# HC and LC Mutations Against the Cas2 Surface

This site poses a mixed problem: acidic side chains crowd together, basic ones sit among them, and greasy patches lie alongside. A binder must answer each charge with its opposite and still bury enough hydrophobic surface to hold on.

The target is the bacterial CRISPR-associated endoribonuclease Cas2, possibly one domain of it. Cas2 works with Cas1 when bacteria store fragments of invading DNA. The binder is an antibody Fv, with heavy chain HC and light chain LC, numbered sequentially along each chain. Structures and binding effects alike are computed, not measured, and may be mistaken.

Target sequence: MFVIISYDISEDKRRNRIFKILKDYGQWIQYSVFECDLDKEDYLKMRDRLERTIDKDEDSIRFYFLCANCQDKIEKIGGPDKLFQDSIII

Starting design: VH: QVQLQQSGPEDVKPGASVKISCKASGYSISRRRSEYNWVKQSPGKGLEWLAHIFLGVGTDYNPSLKSRATLTVDKSSSTVYLELRSLTSEDSSVYYCARANFERYIFAMEYWGQGTTVTVSS VL: DIVMTQTPSSLPVSLGDQASISCRSSQSLLYRDGRNKLEWYLQKPGQSPKLLIYKASNRLSGVPDRFSGSGSGTDFTLKISRVEAEDLGIYYCFQERSEPYTFGAGTKLELK

Modelled complex:
């Protein structure tokens, strides 16, 4: 399954943990956005780790599931590719 | 153990629709995530995967269904439905529902219903 | 679509024989962590299919240890070390690597 993950985490330590979890499962794309291509088992493991880490009263994570045809239609506008390197979005 | 009870046999005419139910029972069913699959078997033939619903994620269908199928779920009763529309004689088959065991991280079709026979006759 | 090719289509045996069923996929079934998305099912006459093996080699709890799955990538084998009467039926391999998920055509294990 292909899933785009966008997160908004208010506390720095939790945000760093979320980033590290998502790095285990997917590709960092840009600020607070990951793309993951996972089987069902890994999706559920990742989801469980994320749920245990967030504060549901302060934090949010959005999951966007894309079909194969839909992921081929992902478009990018703006910025040279080098402006959004992983090291910038710490 | 988990048991999947399917609705009874259907005898219908070409062009009709059927709605097959699959109810899970027998032990505590995870409220967070469940996956149901539907599998077709024509008389004297092999198995064909039709569709699945991953609760809280979405549905995916085999293109062979030609958009004639819809999966729905009633969470309160732990029942999944397969609706097949515009039936032809080629849809005459046994239809199985099957479910994974998420508690043991077995994402294969471990639990199977008894099958529902659909007969499309003119 | 991933095509699953099973051989043989029919496998006549005597009770107590070893049996070996082959399944080959048109594409690799390996997932990024080395898992093979390959399953084996048995359908006995008049019954629903039953899961035997998942991830190519993991026996489901309650499946006798005379069943073993092996292989990786595109070539997979199910072995039965000593065939018993309850093992007779049609064996299907199934891939869960890429949608649509697909079954092999089946191998009928039957008495000589």
């Amino acid at each position: 399954m292909f899933v785009i993950i966008s997160y908004d985490i208010s506390e720095d330590k939790r945000r760093n943990r979320i980033f590290k979890i998502l790095k285990d499962y997917g590709q960092w794309i840009q600020y607070s956005v990951f793309e993951c291509d996972l089987d069902k088992e890994d999706y559920l493991k990742m989801r469980d780790r994320l749920e245990r880490t967030i504060d549901k009263d302060e934090d949010s994570i959005r999951f966007y599931f894309l079909c194969a045809n839909c992921q081929d239609k992902i478009e990018k506008i703006g910025g040279p590719d080098k402006l959004f390197q992983d090291s910038i979005i710490i | 153990q988990v048991q999947l009870q399917q609705s009874g046999p259907e005898d219908v005419k070409p062009g009709a629709s059927v709605k097959i139910s699959c109810k899970a029972s027998g032990y505590s069913i995870s409220r967070r995530r469940s996956e149901y699959n539907w599998v077709k078997q024509s008389p004297g033939k092999g198995l064909e995967w039709l569709a699945h619903i991953f609760l809280g994620v979405g549905t995916d269908y085999n293109p062979s269904l030609k958009s004639r199928a819809t999966l729905t779920v009633d969470k309160s009763s732990s029942t999944v439905y397969l609706e097949l529309r515009s039936l032809t004689s080629e849809d005459s088959s046994v239809y199985y529902c099957a479910r994974a065991n998420f508690e043991r991280y077995i994402f294969a079709m471990e639990y199977w219903g008894q099958g529902t026979t659909v007969t499309v006759s003119s | 679509d991933i095509v699953m090719t099973q051989t043989p289509s029919s496998l006549p045996v005597s009770l107590g024989d070893q049996a070996s069923i082959s399944c080959r996929s048109s594409q690799s079934l390996l997932y990024r962590d080395g898992r093979n998305k390959l399953e084996w099912y048995l359908q006995k006459p008049g019954q629903s299919p039953k899961l035997l093996i998942y991830k190519a080699s993991n026996r489901l709890s309650g499946v006798p240890d005379r069943f073993s799955g092996s292989g990786s990538g595109t070539d997979f084998t199910l072995k039965i070390s000593r065939v018993e009467a309850e093992d007779l039926g049609i064996y299907y391999c199934f891939q869960e690597r890429s949608e649509p998920y697909t079954f092999g055509a089946g191998t009928k294990l039957e008495l000589k």

In the starting model, HC F54, F102 and F107 cover target L44 and its neighbors. LC R35 faces target D39, E41 and D42, while HC E35 and LC E96 both pair with target K40. This is the first working design.

## HC R32N / LC R35Y

Relative to the working design, HC R32N/LC R35Y is predicted to make the interaction with the target much weaker. The working design stays. In CDR-L1, R35 forms salt bridges with target D39, E41 and D42; in CDR-H1, R32 only grazes D48 and E51. Neither replacement is placed reliably. Tyrosine has no positive charge to offer three acids, a likely part of the loss.

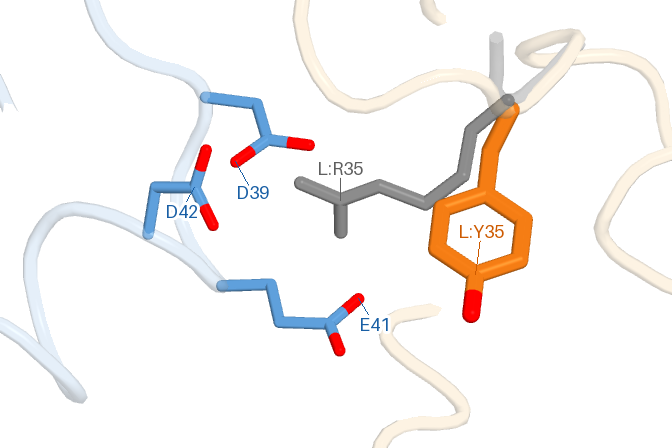
Close-up of LC R35Y laid onto the earlier design's pose, with the old side chain gray, the new one orange and target D39, E41 and D42 blue. In every panel, a dashed line is a polar contact in that particular model; the text goes by what most predictions agree on, which may be fewer bonds.

## HC E103R / LC R97Y

With HC E103R/LC R97Y in place, predicted binding falls sharply, and the working design is kept. E103 in CDR-H3 and R97 in CDR-L3 have no steady target contact beforehand, and their replacements have no dependable position. The contacts don't explain so large a drop.

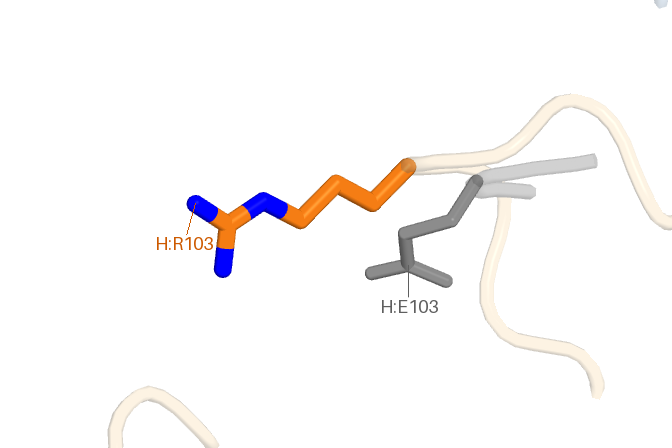
Close-up of HC E103R, with no target residue near enough to be drawn.

## LC K37H / LC E96D

The predicted effect of LC K37H/E96D on binding, judged against the working design, is a reduction; neither mutation is carried forward. K37 in CDR-L1 pairs with target D39, and E96 in CDR-L3 with target K40. The model gives neither new side chain a trustworthy position. Aspartate keeps the negative charge but is shorter than glutamate, so it may reach K40 less well.

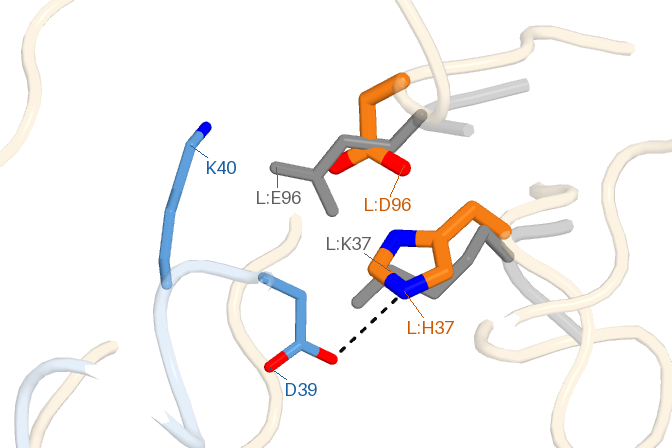
Close-up of LC K37H and E96D, with target D39 and K40.

## HC F107D / LC K37H

Should HC F107D/LC K37H be adopted, the target is expected to be held more weakly. The working design stands. F107 in CDR-H3 lies against target K40, E41 and L44, and K37 pairs with D39; both contacts become uncertain. Aspartate swaps a greasy ring for a negative charge beside E41 and L44, which probably suits neither.

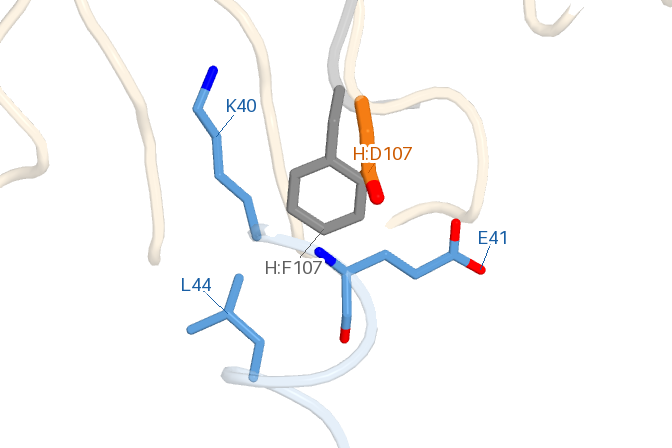
Close-up of HC F107D laid onto the earlier design's pose, with target K40, E41 and L44.

## HC R32H / LC Y31H

For the HC R32H/LC Y31H variant, predicted affinity for the target falls far below that of the working design, which remains in place. Y31 in CDR-L1 covers target L38, D39 and D42 and hydrogen-bonds to D42 and to the backbone of D39. HC R32 is only marginally in contact. Neither histidine is confidently positioned. At LC 31, the smaller ring may cover less of this patch.

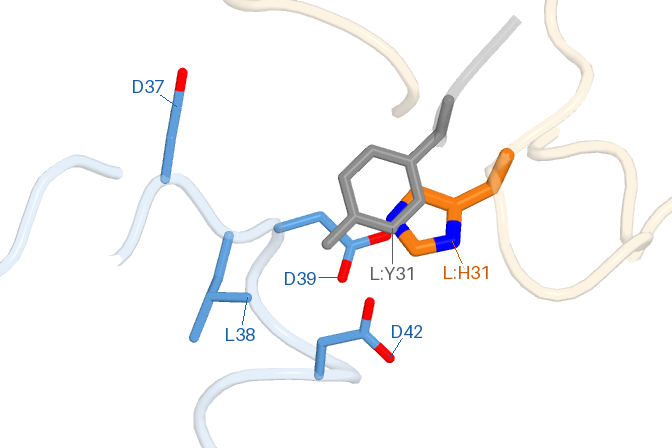
Close-up of LC Y31H, with target D37, L38, D39 and D42.

## HC F54W / LC S98R

Relative to the working design, HC F54W/LC S98R is predicted to make the interaction with the target stronger. Both mutations enter the working design. In CDR-H2, W54 still lies against target M1, K40 and Y43, though F54's contact with L44 is no longer seen. In CDR-L3, S98 touches nothing steadily, whereas R98 forms a salt bridge with D37. LC R32 also gains a hydrogen bond to the backbone of Y25. The new opposite-charge pair may help, but the two mutations are not separated.

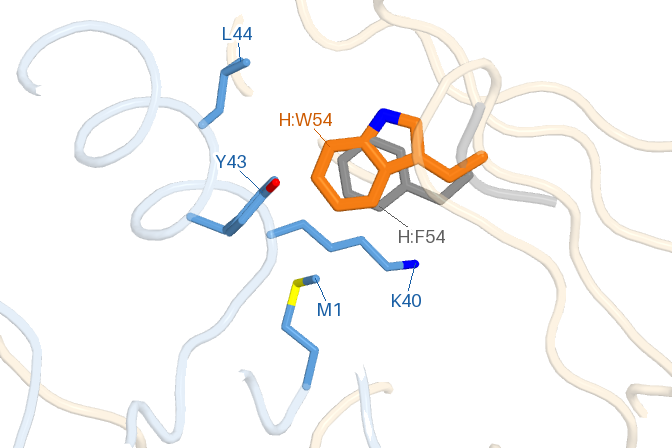
Close-up of HC F54W, with target M1, K40, Y43 and L44.

## HC F102T / HC F107G

With HC F102T/F107G in place, predicted binding drops by a wide margin, so the working design is unchanged. Both sites are in CDR-H3: F102 covers target K40, and F107 covers K40, E41 and L44. Neither replacement is reliably modelled. Losing two aromatic rings probably strips away much of the loop's greasy surface.

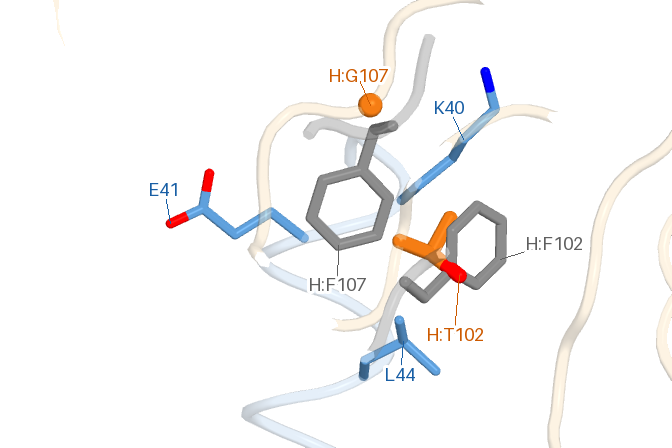
Close-up of HC F107G and F102T, with target K40, E41 and L44.

## HC F107Y / LC R32Y

The predicted effect of HC F107Y/LC R32Y on binding, judged against the working design, is a large reduction. Neither mutation is kept. F107 rests on target K40, E41 and L44, while R32 in CDR-L1 hydrogen-bonds to the backbone of Y25 and D37. The poses of both tyrosines are unreliable. At HC 107, the added hydroxyl may sit poorly in a place that phenylalanine fills with bare ring.

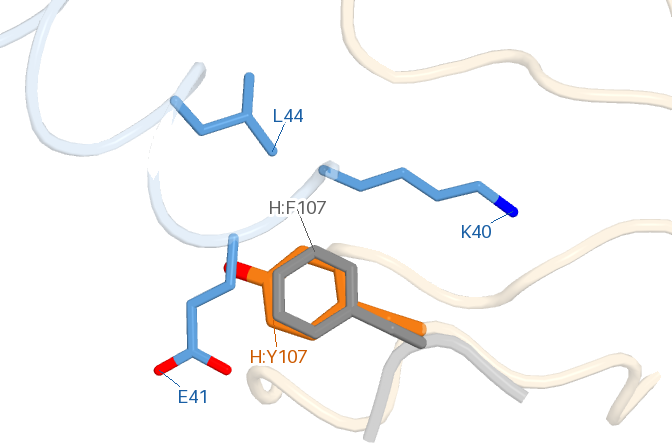
Close-up of HC F107Y, with target K40, E41 and L44.

## HC Y36F / HC G58L

Should HC Y36F/G58L be adopted, the target is expected to be held more tightly. Both mutations join the working design. Position 36 in CDR-H1 has no steady contact before or after. In CDR-H2, G58 has no side chain to offer, but L58 lies against target F65, and neighboring V57 now meets Y43. LC D33 is also no longer close to the like-charged D42. Added greasy contact at HC 58 is the likeliest reason, though the pair is untested apart.

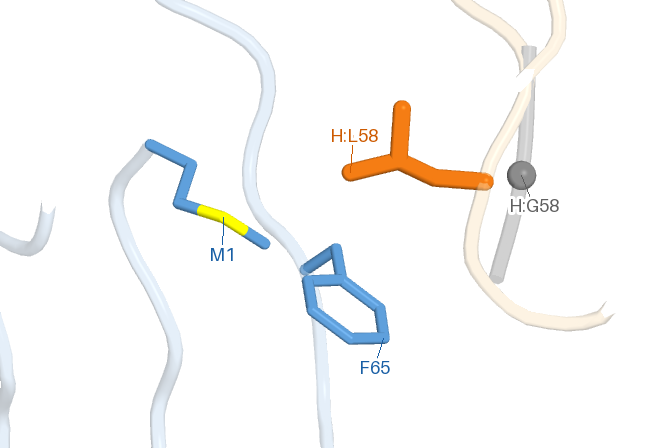
Close-up of HC G58L, with target M1 and F65.

## HC D60N / HC Y105G

For the HC D60N/Y105G variant, predicted affinity for the target stays about level with the working design, which is retained. D60 in CDR-H2 and Y105 in CDR-H3 make no steady contact in the current model, nor do their replacements. Elsewhere, HC R32 pairs with target E51, HC F102 meets K40, and LC R32 trades its backbone hydrogen bonds to Y25 and D37 for a salt bridge with D42. A level result fits two sites that contribute little directly.

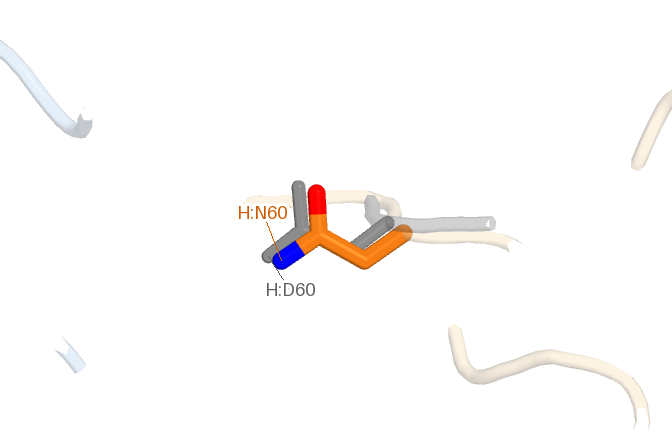
Close-up of HC D60N, with no target residue near enough to be drawn.

## HC S28P / HC E103R

Relative to the working design, HC S28P/E103R is predicted to make the interaction with the target much weaker, and it is set aside. S28 in CDR-H1 and E103 in CDR-H3 lack steady target contacts both before and after mutation. The contacts give no reason for the loss.

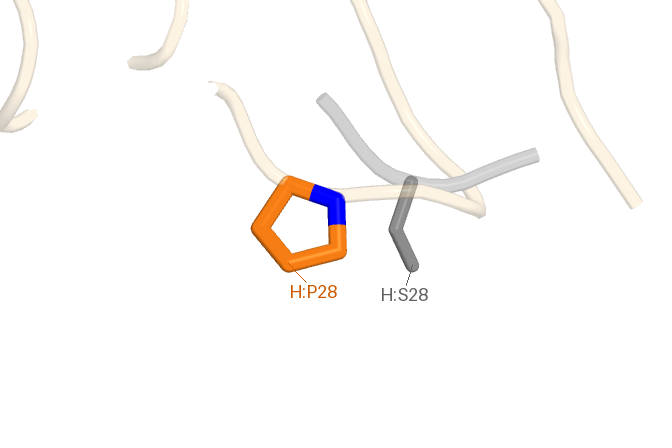
Close-up of HC S28P, with no target residue near enough to be drawn.

## LC Y31F / LC E96Y

With LC Y31F/E96Y in place, predicted binding falls steeply; the working design holds. Y31 covers target L38, D39 and D42 and hydrogen-bonds to D42 and the backbone of D39, while E96 pairs with K40. Neither new ring is confidently placed. Phenylalanine lacks tyrosine's hydroxyl and tyrosine lacks glutamate's charge, so lost polar contacts may well matter here.

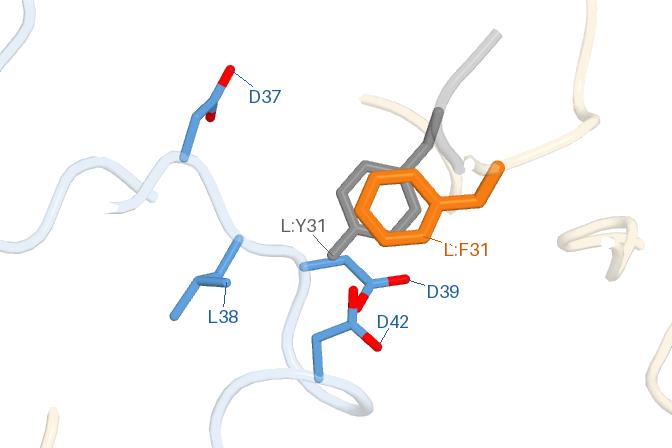
Close-up of LC Y31F, with target D37, L38, D39 and D42.

## HC R33Y / LC K37H

The predicted effect of HC R33Y/LC K37H on binding, judged against the working design, is neutral, and neither mutation is adopted. R33 in CDR-H1 has no steady contact, while Y33 lies against target L44. H37 exchanges K37's salt bridge with D39 for a hydrogen bond and packing on the same residue. That preserved link to D39 may help explain why little changes.

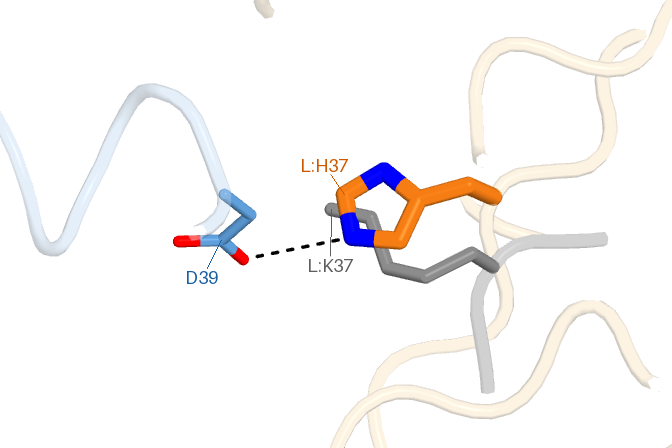
Close-up of LC K37H, with target D39.

## HC R32W / LC E96W

Should HC R32W/LC E96W be adopted, the target is expected to be held far more weakly. The working design is kept. HC R32 lies against target R47 despite their like charges, and LC E96 pairs with K40. Neither tryptophan has a dependable pose. At LC 96, an uncharged ring cannot replace the salt bridge, a probable contributor.

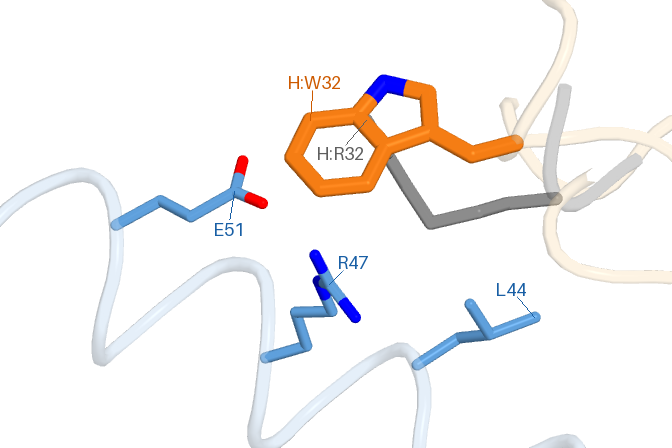
Close-up of HC R32W, with target L44, R47 and E51.

## LC Y31T / LC R32S

For the LC Y31T/R32S variant, predicted affinity for the target falls below that of the working design, which stays. T31 only skims D39 and D42, losing Y31's broad contact. S32 reaches nothing, where R32 hydrogen-bonds to the backbone of D24, Y25 and D37. New packing by LC R35 on E41 and K37 on D39 evidently doesn't compensate. Both replacements are small, so reduced reach is a reasonable explanation.

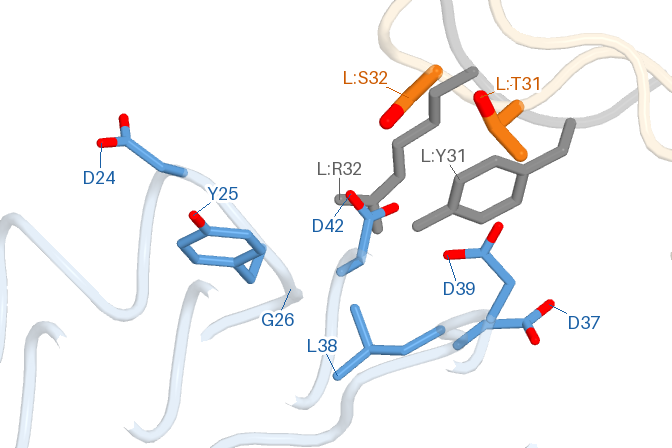
Close-up of LC Y31T and R32S, with target D24, Y25, D37, L38, D39 and D42.

## LC D33G / LC K37H

Relative to the working design, LC D33G/K37H is predicted to make the interaction with the target stronger. Both mutations are carried forward. H37 keeps hold of D39 through a hydrogen bond and packing instead of a salt bridge. Position 33 in CDR-L1 has no steady contact before or after. Salt bridges appear from HC R32 to E51 and LC R32 to D42, while the one from LC E96 to K40 disappears. Removing D33's negative charge from an acidic neighborhood may help, but no variant tests it alone.

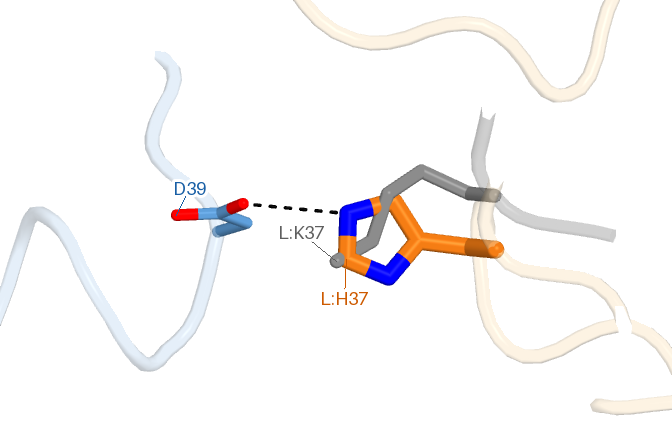
Close-up of LC K37H, with target D39.

## LC R32S / LC R97Y

With LC R32S/R97Y in place, predicted binding stays about level, and the working design is unchanged. S32 loses R32's salt bridge with D42 and its hydrogen bonds to the backbone of Y25 and D37. R97 merely brushes D37, and Y97 has no steady contact. LC E96 regains its salt bridge with K40, which may offset part of the loss.

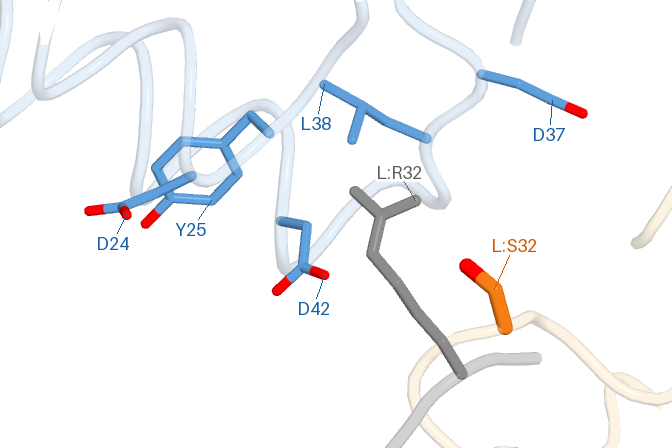
Close-up of LC R32S, with target D24, Y25, D37, L38 and D42.

## HC A100N / LC L29V

The predicted effect of HC A100N/LC L29V on binding, judged against the working design, is neutral; neither mutation is kept. N100 in CDR-H3 makes only slight contact with target K40, where A100 makes none. Position 29 in CDR-L1 stays out of contact. HC E35 again packs against K40. Such modest changes fit a level result.

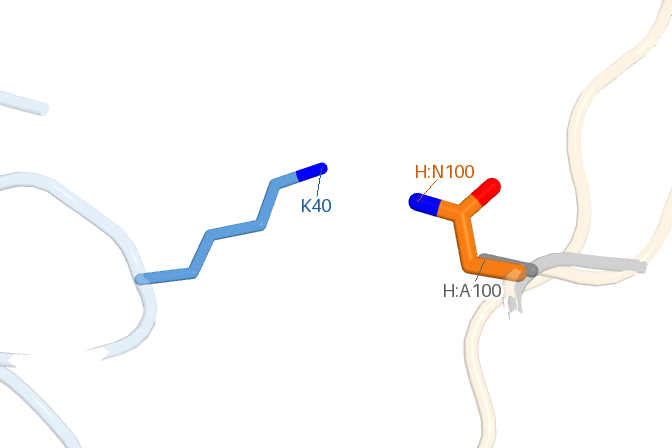
Close-up of HC A100N, with target K40.

## The final design

The best design carries HC Y36F, F54W and G58L with LC D33G, K37H and S98R. It is predicted to bind far more strongly than the starting design, though its modelled interface earns only moderate confidence.

Final design: VH: QVQLQQSGPEDVKPGASVKISCKASGYSISRRRSEFNWVKQSPGKGLEWLAHIWLGVLTDYNPSLKSRATLTVDKSSSTVYLELRSLTSEDSSVYYCARANFERYIFAMEYWGQGTTVTVSS VL: DIVMTQTPSSLPVSLGDQASISCRSSQSLLYRGGRNHLEWYLQKPGQSPKLLIYKASNRLSGVPDRFSGSGSGTDFTLKISRVEAEDLGIYYCFQERREPYTFGAGTKLELK

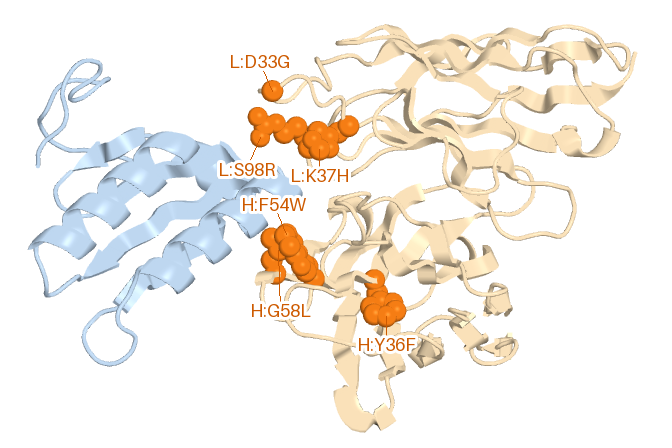
The whole final complex, with the target pale blue, the binder pale orange and the side chains that differ from the start shown as orange spheres.

## What this target wants from a binder

The predictions favor a greasy heavy-chain surface. HC 54 does well with a large aromatic ring over target M1, K40 and Y43, and HC 58 with leucine against F65. HC F107 looks best left as phenylalanine: aspartate, glycine and tyrosine all appear in weaker variants, though always with a partner mutation. F102 deserves similar caution, on thinner evidence.

On the light chain, the predictions favor positive charge facing the acids: R35 toward D39, E41 and D42, and R98 toward D37. Y31 seems to need both its ring and its hydroxyl, since histidine, phenylalanine and threonine all accompany losses. At LC 37, histidine can still engage D39, but its results vary with its partner. LC R32 is less clear-cut, because serine there is tolerated in one pairing and not in another.

E96 is best kept as glutamate to answer K40, even though that salt bridge comes and goes between models. Replacing HC R32 or introducing HC E103R is also best avoided. Both recur in much weaker variants, always alongside other mutations, and the contacts leave the E103R losses unexplained.